The target was a phage integrase from Gammaproteobacteria.

Target sequence: MAKQIKPLSSTQVTKAKPLEKEYSLADGNGLYLRVKPNGAKLWIFNYIHPVTKKRKNISLGAFPDITLASAREKTREMRQLVAEGVDPKTHRDNQRFTAQVAQSHTLRAVAEEWFEVKKHDVSDDYADDIWRSLELHVFPNLGNMPVNKLLTQTVIQTLRPN

Starting minibinder sequence: MRSEKDALLDALDVLVDLTEVIAERSPRGERALREAVFQSYYELYPEEAGELEGLDPEDDADFERFARRLRRRVRRARQ

Folding the sequences together gives this model.
């Protein structure tokens, strides 16, 4: 017979000690702190998949990097997704995939794509000259900048002669 | 050996080409880059102020006019 779950305190999370076998402490609403024998403390959200109706777990991160308050906030967000018929794991995997695609959009990455085409349109010496100009004047300050974060003033300052 | 000004001009020419590549990915980044290239060119060649006066780098036709002028200077510098 299941008992009413009393929410964890921050002290209970901090003081939870590792045992020979891993165990979990419930916070309610599907949130658990999993304490591993090596001392690792992981936040786990347990839910019922909105389509398949199978019970699923998803990791929300490790204590103390993820606090109790932050774990509760993430749980609320994921419960809302489930209520809307969205699987929280699929949603997070899609966000991570989108973020990986966005990282390929730095100024250097875009210039490399462009250069693979451009170098066939010009002499080898000219191709070397233009790439060297980018390496000297553009990439040190701007190369790692995502193109959606380019700022006019930053580009102007980068391109001013000494 | 190329001058620093010629090297910067080459960099500006590349950045003009990159505005087209960036446009689908970030219209905001495209706009920022257009403005920056236009202003940087203006600072490098202030003697061209009369030819550039009134051009809006956010206007496609005006930016194309600017780009053609820049490319002519690049070609002359290569001779």
């Amino acid at each position: 017979m299941a008992k009413q779950i009393k929410p964890l305190s921050s002290t209970q999370v901090t003081k939870a000690k590792p045992l020979e076998k891993e165990y979990s402490l419930a916070d309610g609403n599907g949130l658990y702190l999993r304490v591993k024998p090596n001392g690792a403390k992981l936040w786990i959200f347990n839910y019922i998949h909105p389509v398949t109706k199978k019970r699923k777990n998803i990791s929300l991160g490790a204590f103390p990097d993820i606090t109790l308050a932050s774990a509760r906030e993430k749980t609320r967000e994921m419960r809302q997704l489930v209520a809307e018929g969205v699987d929280p794991k699929t949603h997070r995997d899609n966000q991570r995939f989108t973020a990986q695609v966005a990282q390929s959009h730095t100024l250097r990455a875009v210039a490399e794509e462009w250069f693979e085409v451009k170098k066939h349109d010009v002499s080898d010496d000219y191709a070397d000259d233009i790439w060297r100009s980018l390496e000297l004047h553009v990439f040190p300050n701007l190369g790692n900048m995502p193109v959606n974060k380019l700022l006019t003033q930053t580009v102007i300052q980068t391109l001013r002669p000494n | 050996m190329r001058s620093e000004k010629d090297a910067l001009l080459d960099a500006l020419d590349v950045l003009v080409d990159l505005t087209e590549v960036i446009a689908e990915r970030s219209p905001r980044g495209e706009r920022a880059l257009r403005e920056a290239v236009f202003q940087s060119y203006y600072e490098l060649y202030p003697e061209e102020a009369g030819e550039l006066e009134g051009l809006d780098p956010e206007d496609d036709a005006d930016f194309e006019r600017f780009a053609r002028r820049l490319r002519r200077r690049v070609r002359r510098a290569r001779q």

All structures and binding effects described here were computed, and none was measured.

The E43→D variant was predicted to bind the target about as tightly as the parent sequence, initially the starting minibinder. In binder helix 2, E43 had formed a salt bridge with target R160, whereas the shorter aspartate only grazed target I156. The bridge therefore appeared dispensable.

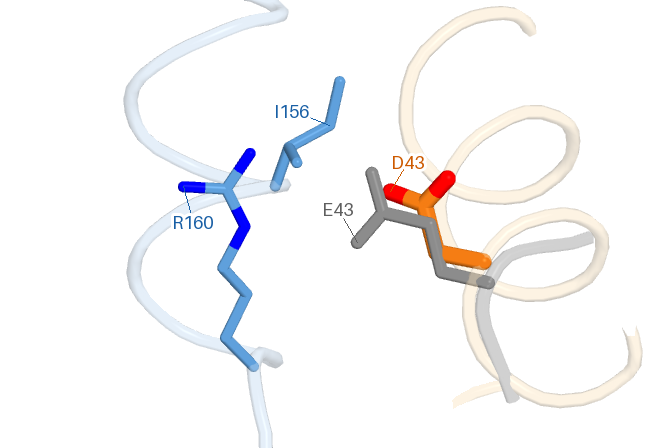
E43→D near target I156 and R160, with the old side chain in gray, the new one in orange and target residues in blue. Throughout, dashed lines are the polar contacts of just the one model drawn; only those that persist from model to model count as bonds in the text.

In the prediction, L15→A made binding much weaker. L15, in binder helix 1, had rested against target L159, which alanine scarcely reached. The binder shifted, its E4 losing target P161 and N162 and its L8 losing target H137. The leucine's nonpolar bulk probably helped to seat the helix.

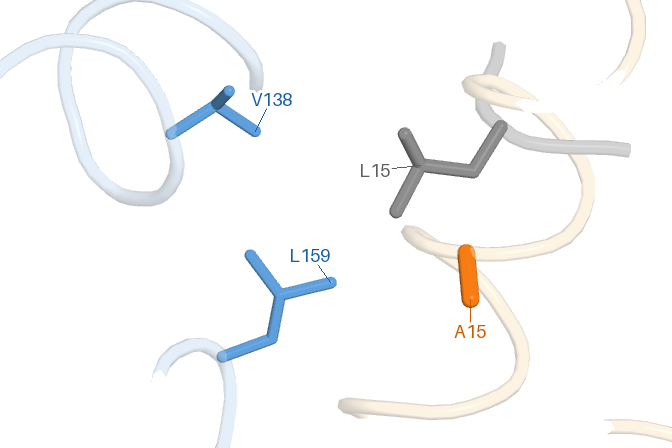
L15→A with target V138 and L159.

Relative to the parent sequence, V21→L was expected to bind better, and the edit was carried forward. Both side chains lay against target V110 and W114 from helix 1. With the partners unchanged, the longer leucine may simply have fitted this hydrophobic surface more closely.

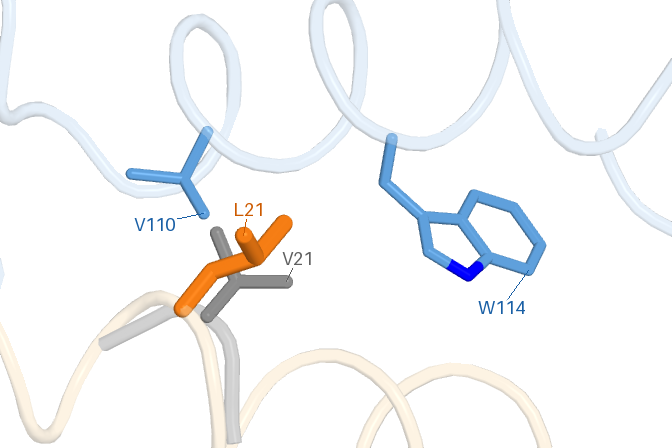
V21→L with target V110 and W114.

S26→T + E43→L left the modelled hold on the target about as it was. In the loop after helix 1, threonine retained the serine's contacts with target V147 and N148. Leucine at 43 gave up the salt bridge and only brushed target I156 and R160, again suggesting that this charge pair mattered little.

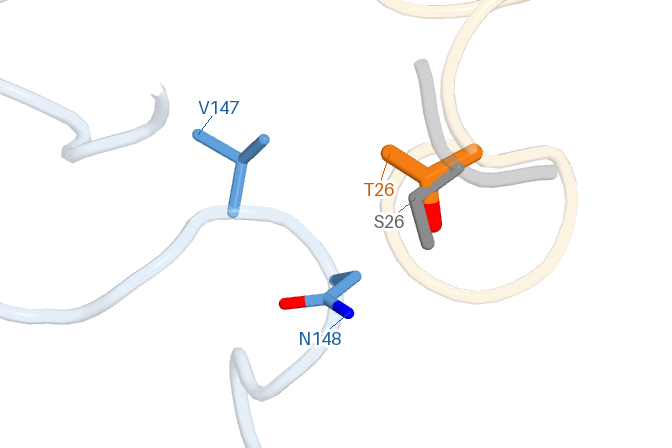
S26→T with target V147 and N148.

With L21→P + R25→Y + E43→R + E58→Q, predicted binding stayed level. Proline still met target V110 and W114. Tyrosine at 25 kept the contacts with target H105 and V110 but replaced a salt bridge to target E113 with a hydrogen bond. R43 placed a like charge beside target R160, and loop position 58 remained off the interface. Proline usually strains a helix, so this tolerance was surprising, although opposing effects could have cancelled.

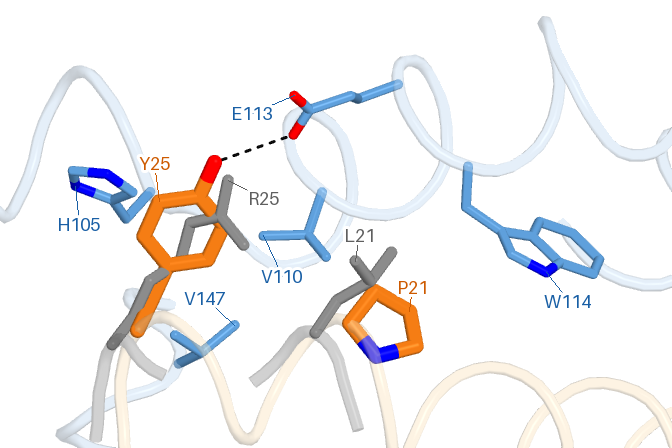
R25→Y + L21→P with target H105, V110, E113, W114 and V147.

The A7→S + L70→I variant was predicted to bind more tightly and became the parent sequence. In helix 1, A7 had offered a backbone hydrogen bond to target S133; serine instead lay against target H137 and hydrogen-bonded to it. Binder A11 now made a backbone bond to target S133, and binder R2 reached target D129. Position 70, in helix 3, had no lasting target contact before or after. The serine offered a plausible explanation, but neither edit was tested alone.

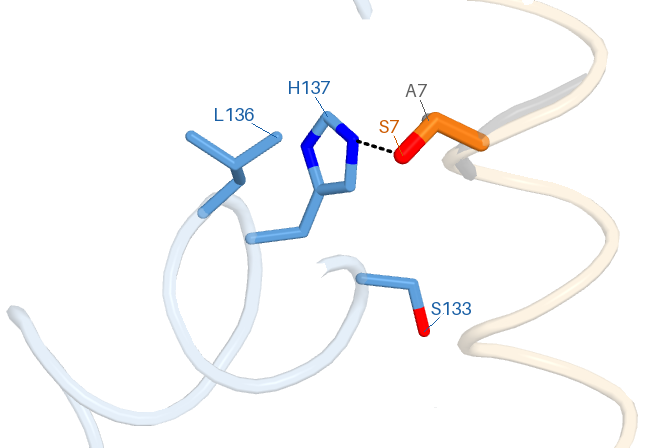
A7→S with target S133, L136 and H137, the old binder overlaid on the new pose.

According to the prediction, A32→V + E35→Y made no appreciable difference to binding. In helix 2, A32 had touched target L151 and formed a backbone hydrogen bond with target T152. Valine lost that bond but spread across target L150, L151 and T152. Tyrosine at 35 leaned on target T152 as glutamate had, so the added bulk brought no evident benefit.

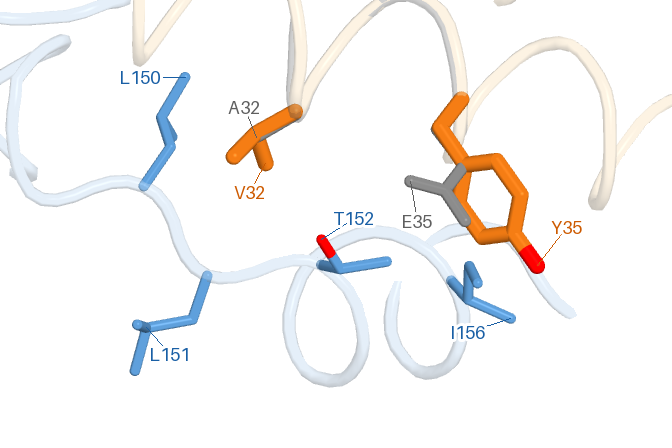
A32→V + E35→Y with target L150, L151, T152 and I156.

Compared with the parent sequence, E4→Q + L8→E + E24→R + P27→V was expected to bind far worse. Glutamate at 8, in helix 1, kept the leucine's contacts with target H137 and P161 but lost target L159. Q4 lacked the former hydrogen bond to the backbone of target N162. V27 lost the proline's contacts with target D93, R96 and F97, and R24 lost a marginal one with target R96. Placing a charge on a largely nonpolar patch at position 8 was a likely cost, though not separable from the other edits.

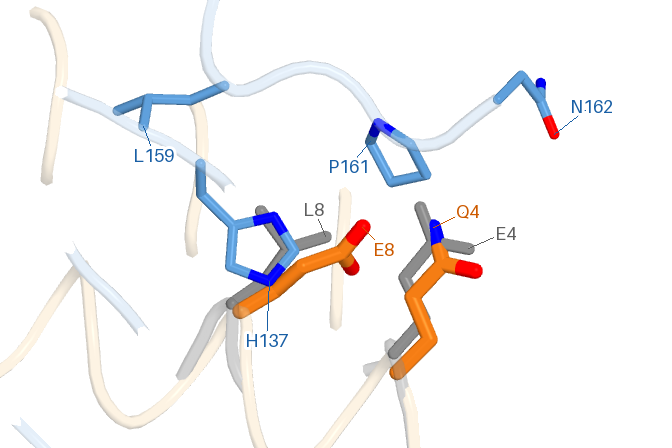
L8→E + E4→Q with target H137, L159, P161 and N162.

R25→M left the computed grip on the target essentially unchanged. At the end of helix 1, methionine preserved the arginine's packing against target H105 and V110, added target V147 and lost the salt bridge with target E113. Together with the earlier tyrosine, this suggested that nonpolar contact here could substitute for charge.

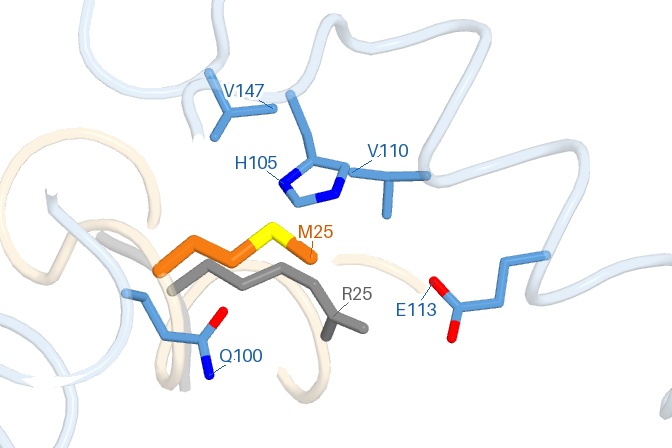
R25→M with target Q100, H105, V110, E113 and V147.

When E4→Y was introduced, predicted binding held steady. Near the start of helix 1, the glutamate's hydrogen bond to the backbone of target N162 gave way to ring contacts with target H137 and P161. The exchange appeared even, which argued against that bond being essential.

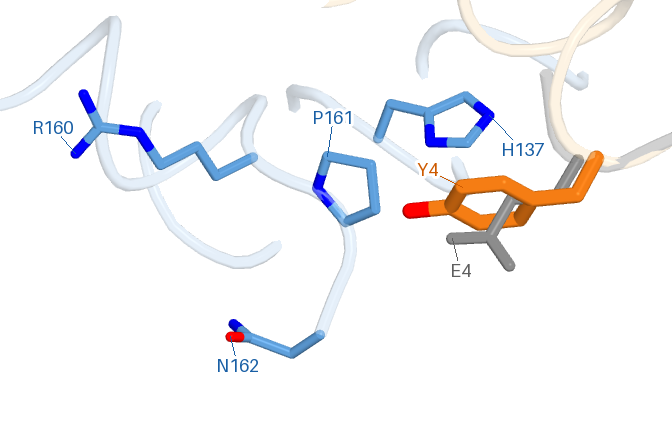
E4→Y with target H137, R160, P161 and N162.

The L8→N + D10→W + E43→K + D60→W variant was predicted to bind much less tightly than the parent sequence. Asparagine at 8 hydrogen-bonded to target H137 but lost the leucine's contacts with target L159 and P161. W10 settled against target D129, which aspartate had only grazed. K43 lost the bridge to target R160, and W60, in helix 3, made no stable target contact. Since position 43 had been tolerant, a polar residue at 8 was again the leading suspect, without being isolated.

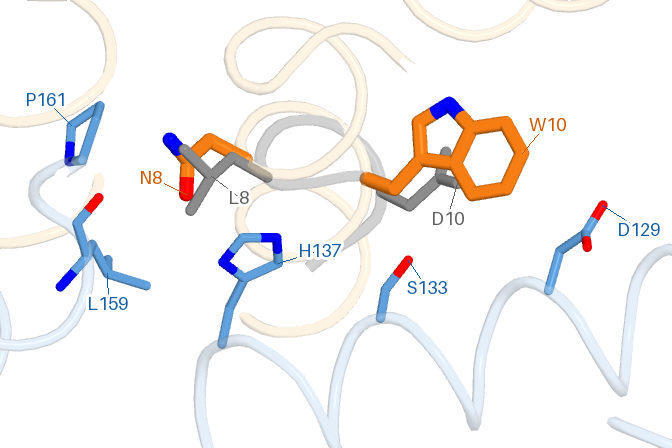
L8→N + D10→W with target D129, S133, H137, L159 and P161.

In the model, L12→I + V14→A + Q39→E + Y42→A made binding stronger, and all four edits entered the parent sequence. In helix 1, alanine at 14 kept the valine's contacts with target W114 and L134 but lost target I130, while binder L18 gained target V110. Position 12 still only skimmed target L159. In helix 2, position 39 stayed against target I156 and position 42 stayed off the interface. A smaller residue at 14 may have let the helix settle, but the contacts did not clearly explain the gain.

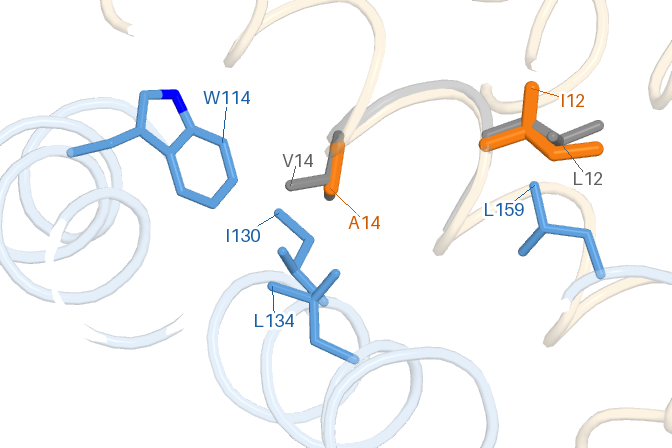
V14→A + L12→I with target W114, I130, L134 and L159.

Relative to this new parent sequence, S7→Y + E43→L was expected to bind about equally well. Tyrosine surrendered the serine's hydrogen bond with target H137 and lay along target D129, R132, S133 and L136, so broader packing may have compensated. L43 again lacked the salt bridge and made only glancing contact with target I156 and P161.

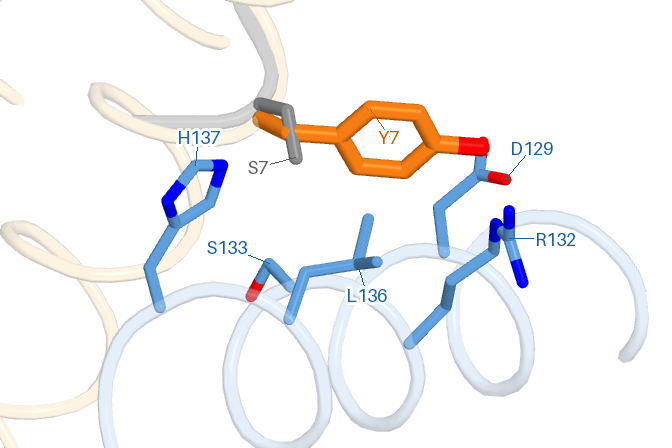
S7→Y with target D129, R132, S133, L136 and H137.

D17→E left the modelled hold about where it had been. In the middle of helix 1, both acids rested on target W114 and formed a salt bridge with target K118. The longer glutamate added a hydrogen bond to that tryptophan and packing against the lysine, but the extra contacts brought no clear gain.

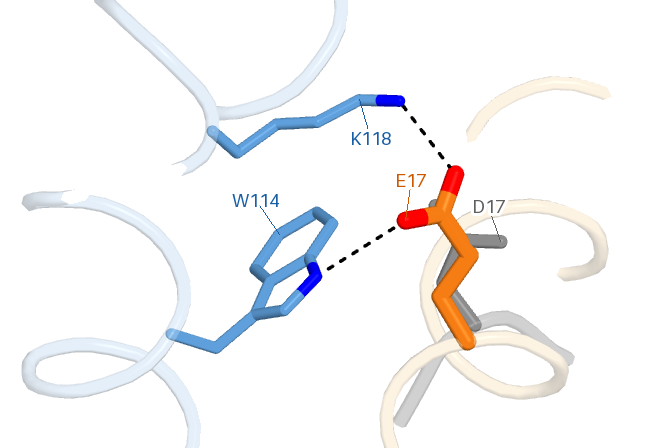
D17→E with target W114 and K118.

With L15→Q + A36→R, predicted binding fell sharply. Glutamine kept the leucine's contact with target V138 but lost target L159. In helix 2, A36 had sat against target T152 and V155, whereas arginine met target L142 instead. The binder shifted, and its L8 lost target L159 and P161. This echoed L15→A, although arginine may also have been too large for the alanine's site.

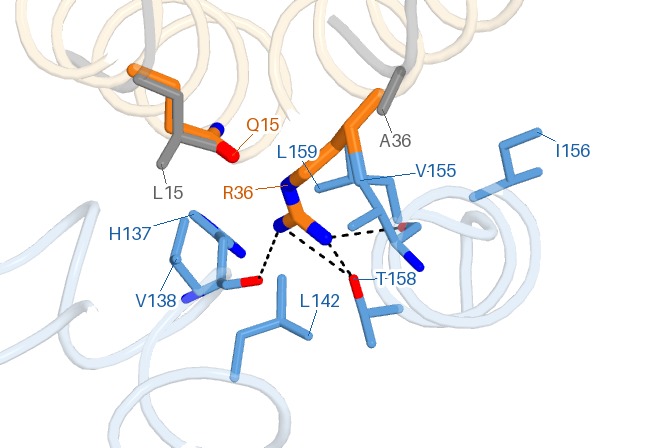
A36→R + L15→Q with target H137, V138, L142, V155, I156, T158 and L159.

The D17→E + R71→H variant was predicted to bind about as tightly as the parent sequence. E17 again kept the salt bridge with target K118 and added a hydrogen bond to target W114. In helix 3, R71 had placed a positive charge near the same lysine, while histidine made no persistent target contact. Any repulsion relieved was apparently minor.

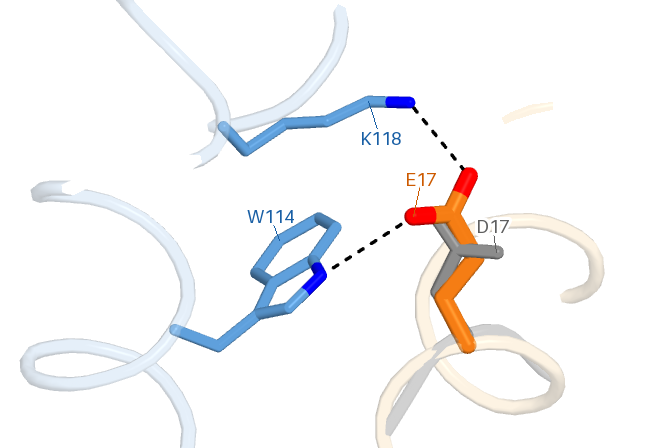
D17→E with target W114 and K118.

By the prediction, E4→R + I12→T + A32→N + E43→L left binding much the same. Arginine at 4 replaced faint contacts with hydrogen bonds to the backbone of target R160 and P161, and position 12 remained marginal to target L159. N32 kept the backbone bond with target T152 and traded packing on target L151 for a hydrogen bond to the backbone of target L150. L43 exchanged its salt bridge for contact with target P161. These peripheral sites seemed to accept varied chemistry.

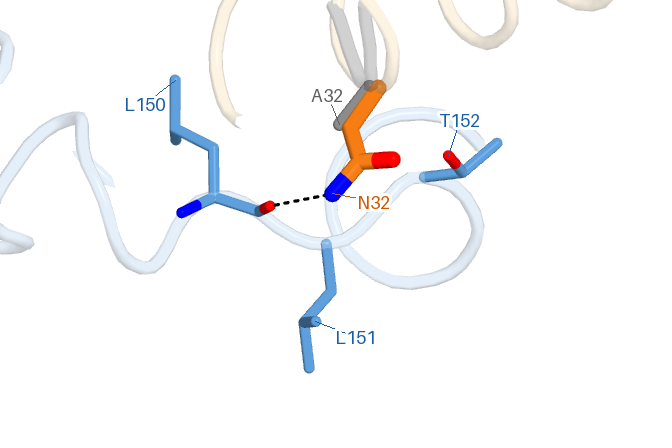
A32→N with target L150, L151 and T152.

The best design overall carried A7→S + L12→I + V14→A + V21→L + Q39→E + Y42→A + L70→I. It was predicted to bind far better than the starting minibinder, with a confidently modelled interface.

Final sequence: MRSEKDSLLDAIDALVDLTELIAERSPRGERALREAVFESYAELYPEEAGELEGLDPEDDADFERFARRIRRRVRRARQ

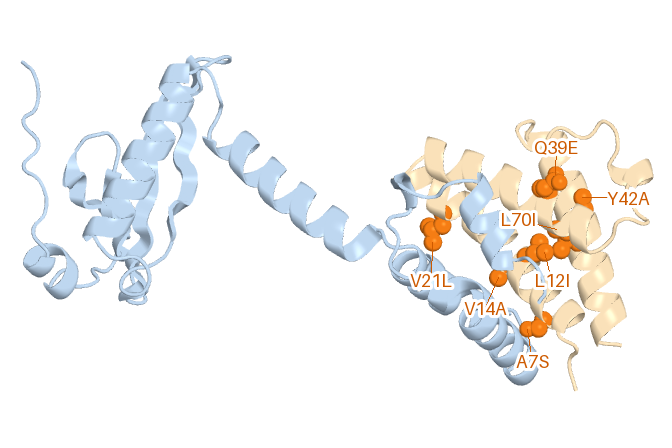
The final complex, with the target in pale blue, the binder in pale orange and side chains that differ from the start as orange spheres.

The predictions favored a hydrophobic face on binder helix 1: L8 against target H137, L159 and P161, L15 against target V138 and L159, and L18 and L21 against the target surface around V110 and W114. Single edits supported leucine over alanine at 15 and over valine at 21; L18 was never varied. Serine at 7 and alanine at 14 were favored only within combined edits, and tyrosine also appeared acceptable at 7. Either acid at 17 suited target K118, and alanine at 36 fitted against target T152 and V155.

Binder positions 4, 25, 32 and 43 were permissive, and extra hydrogen bonds or retained salt bridges at these edges offered little predicted advantage. The predictions argued most firmly against shrinking L15 and, on evidence from combined edits, against polar or charged residues at 8 and 15 or a large charged residue at 36.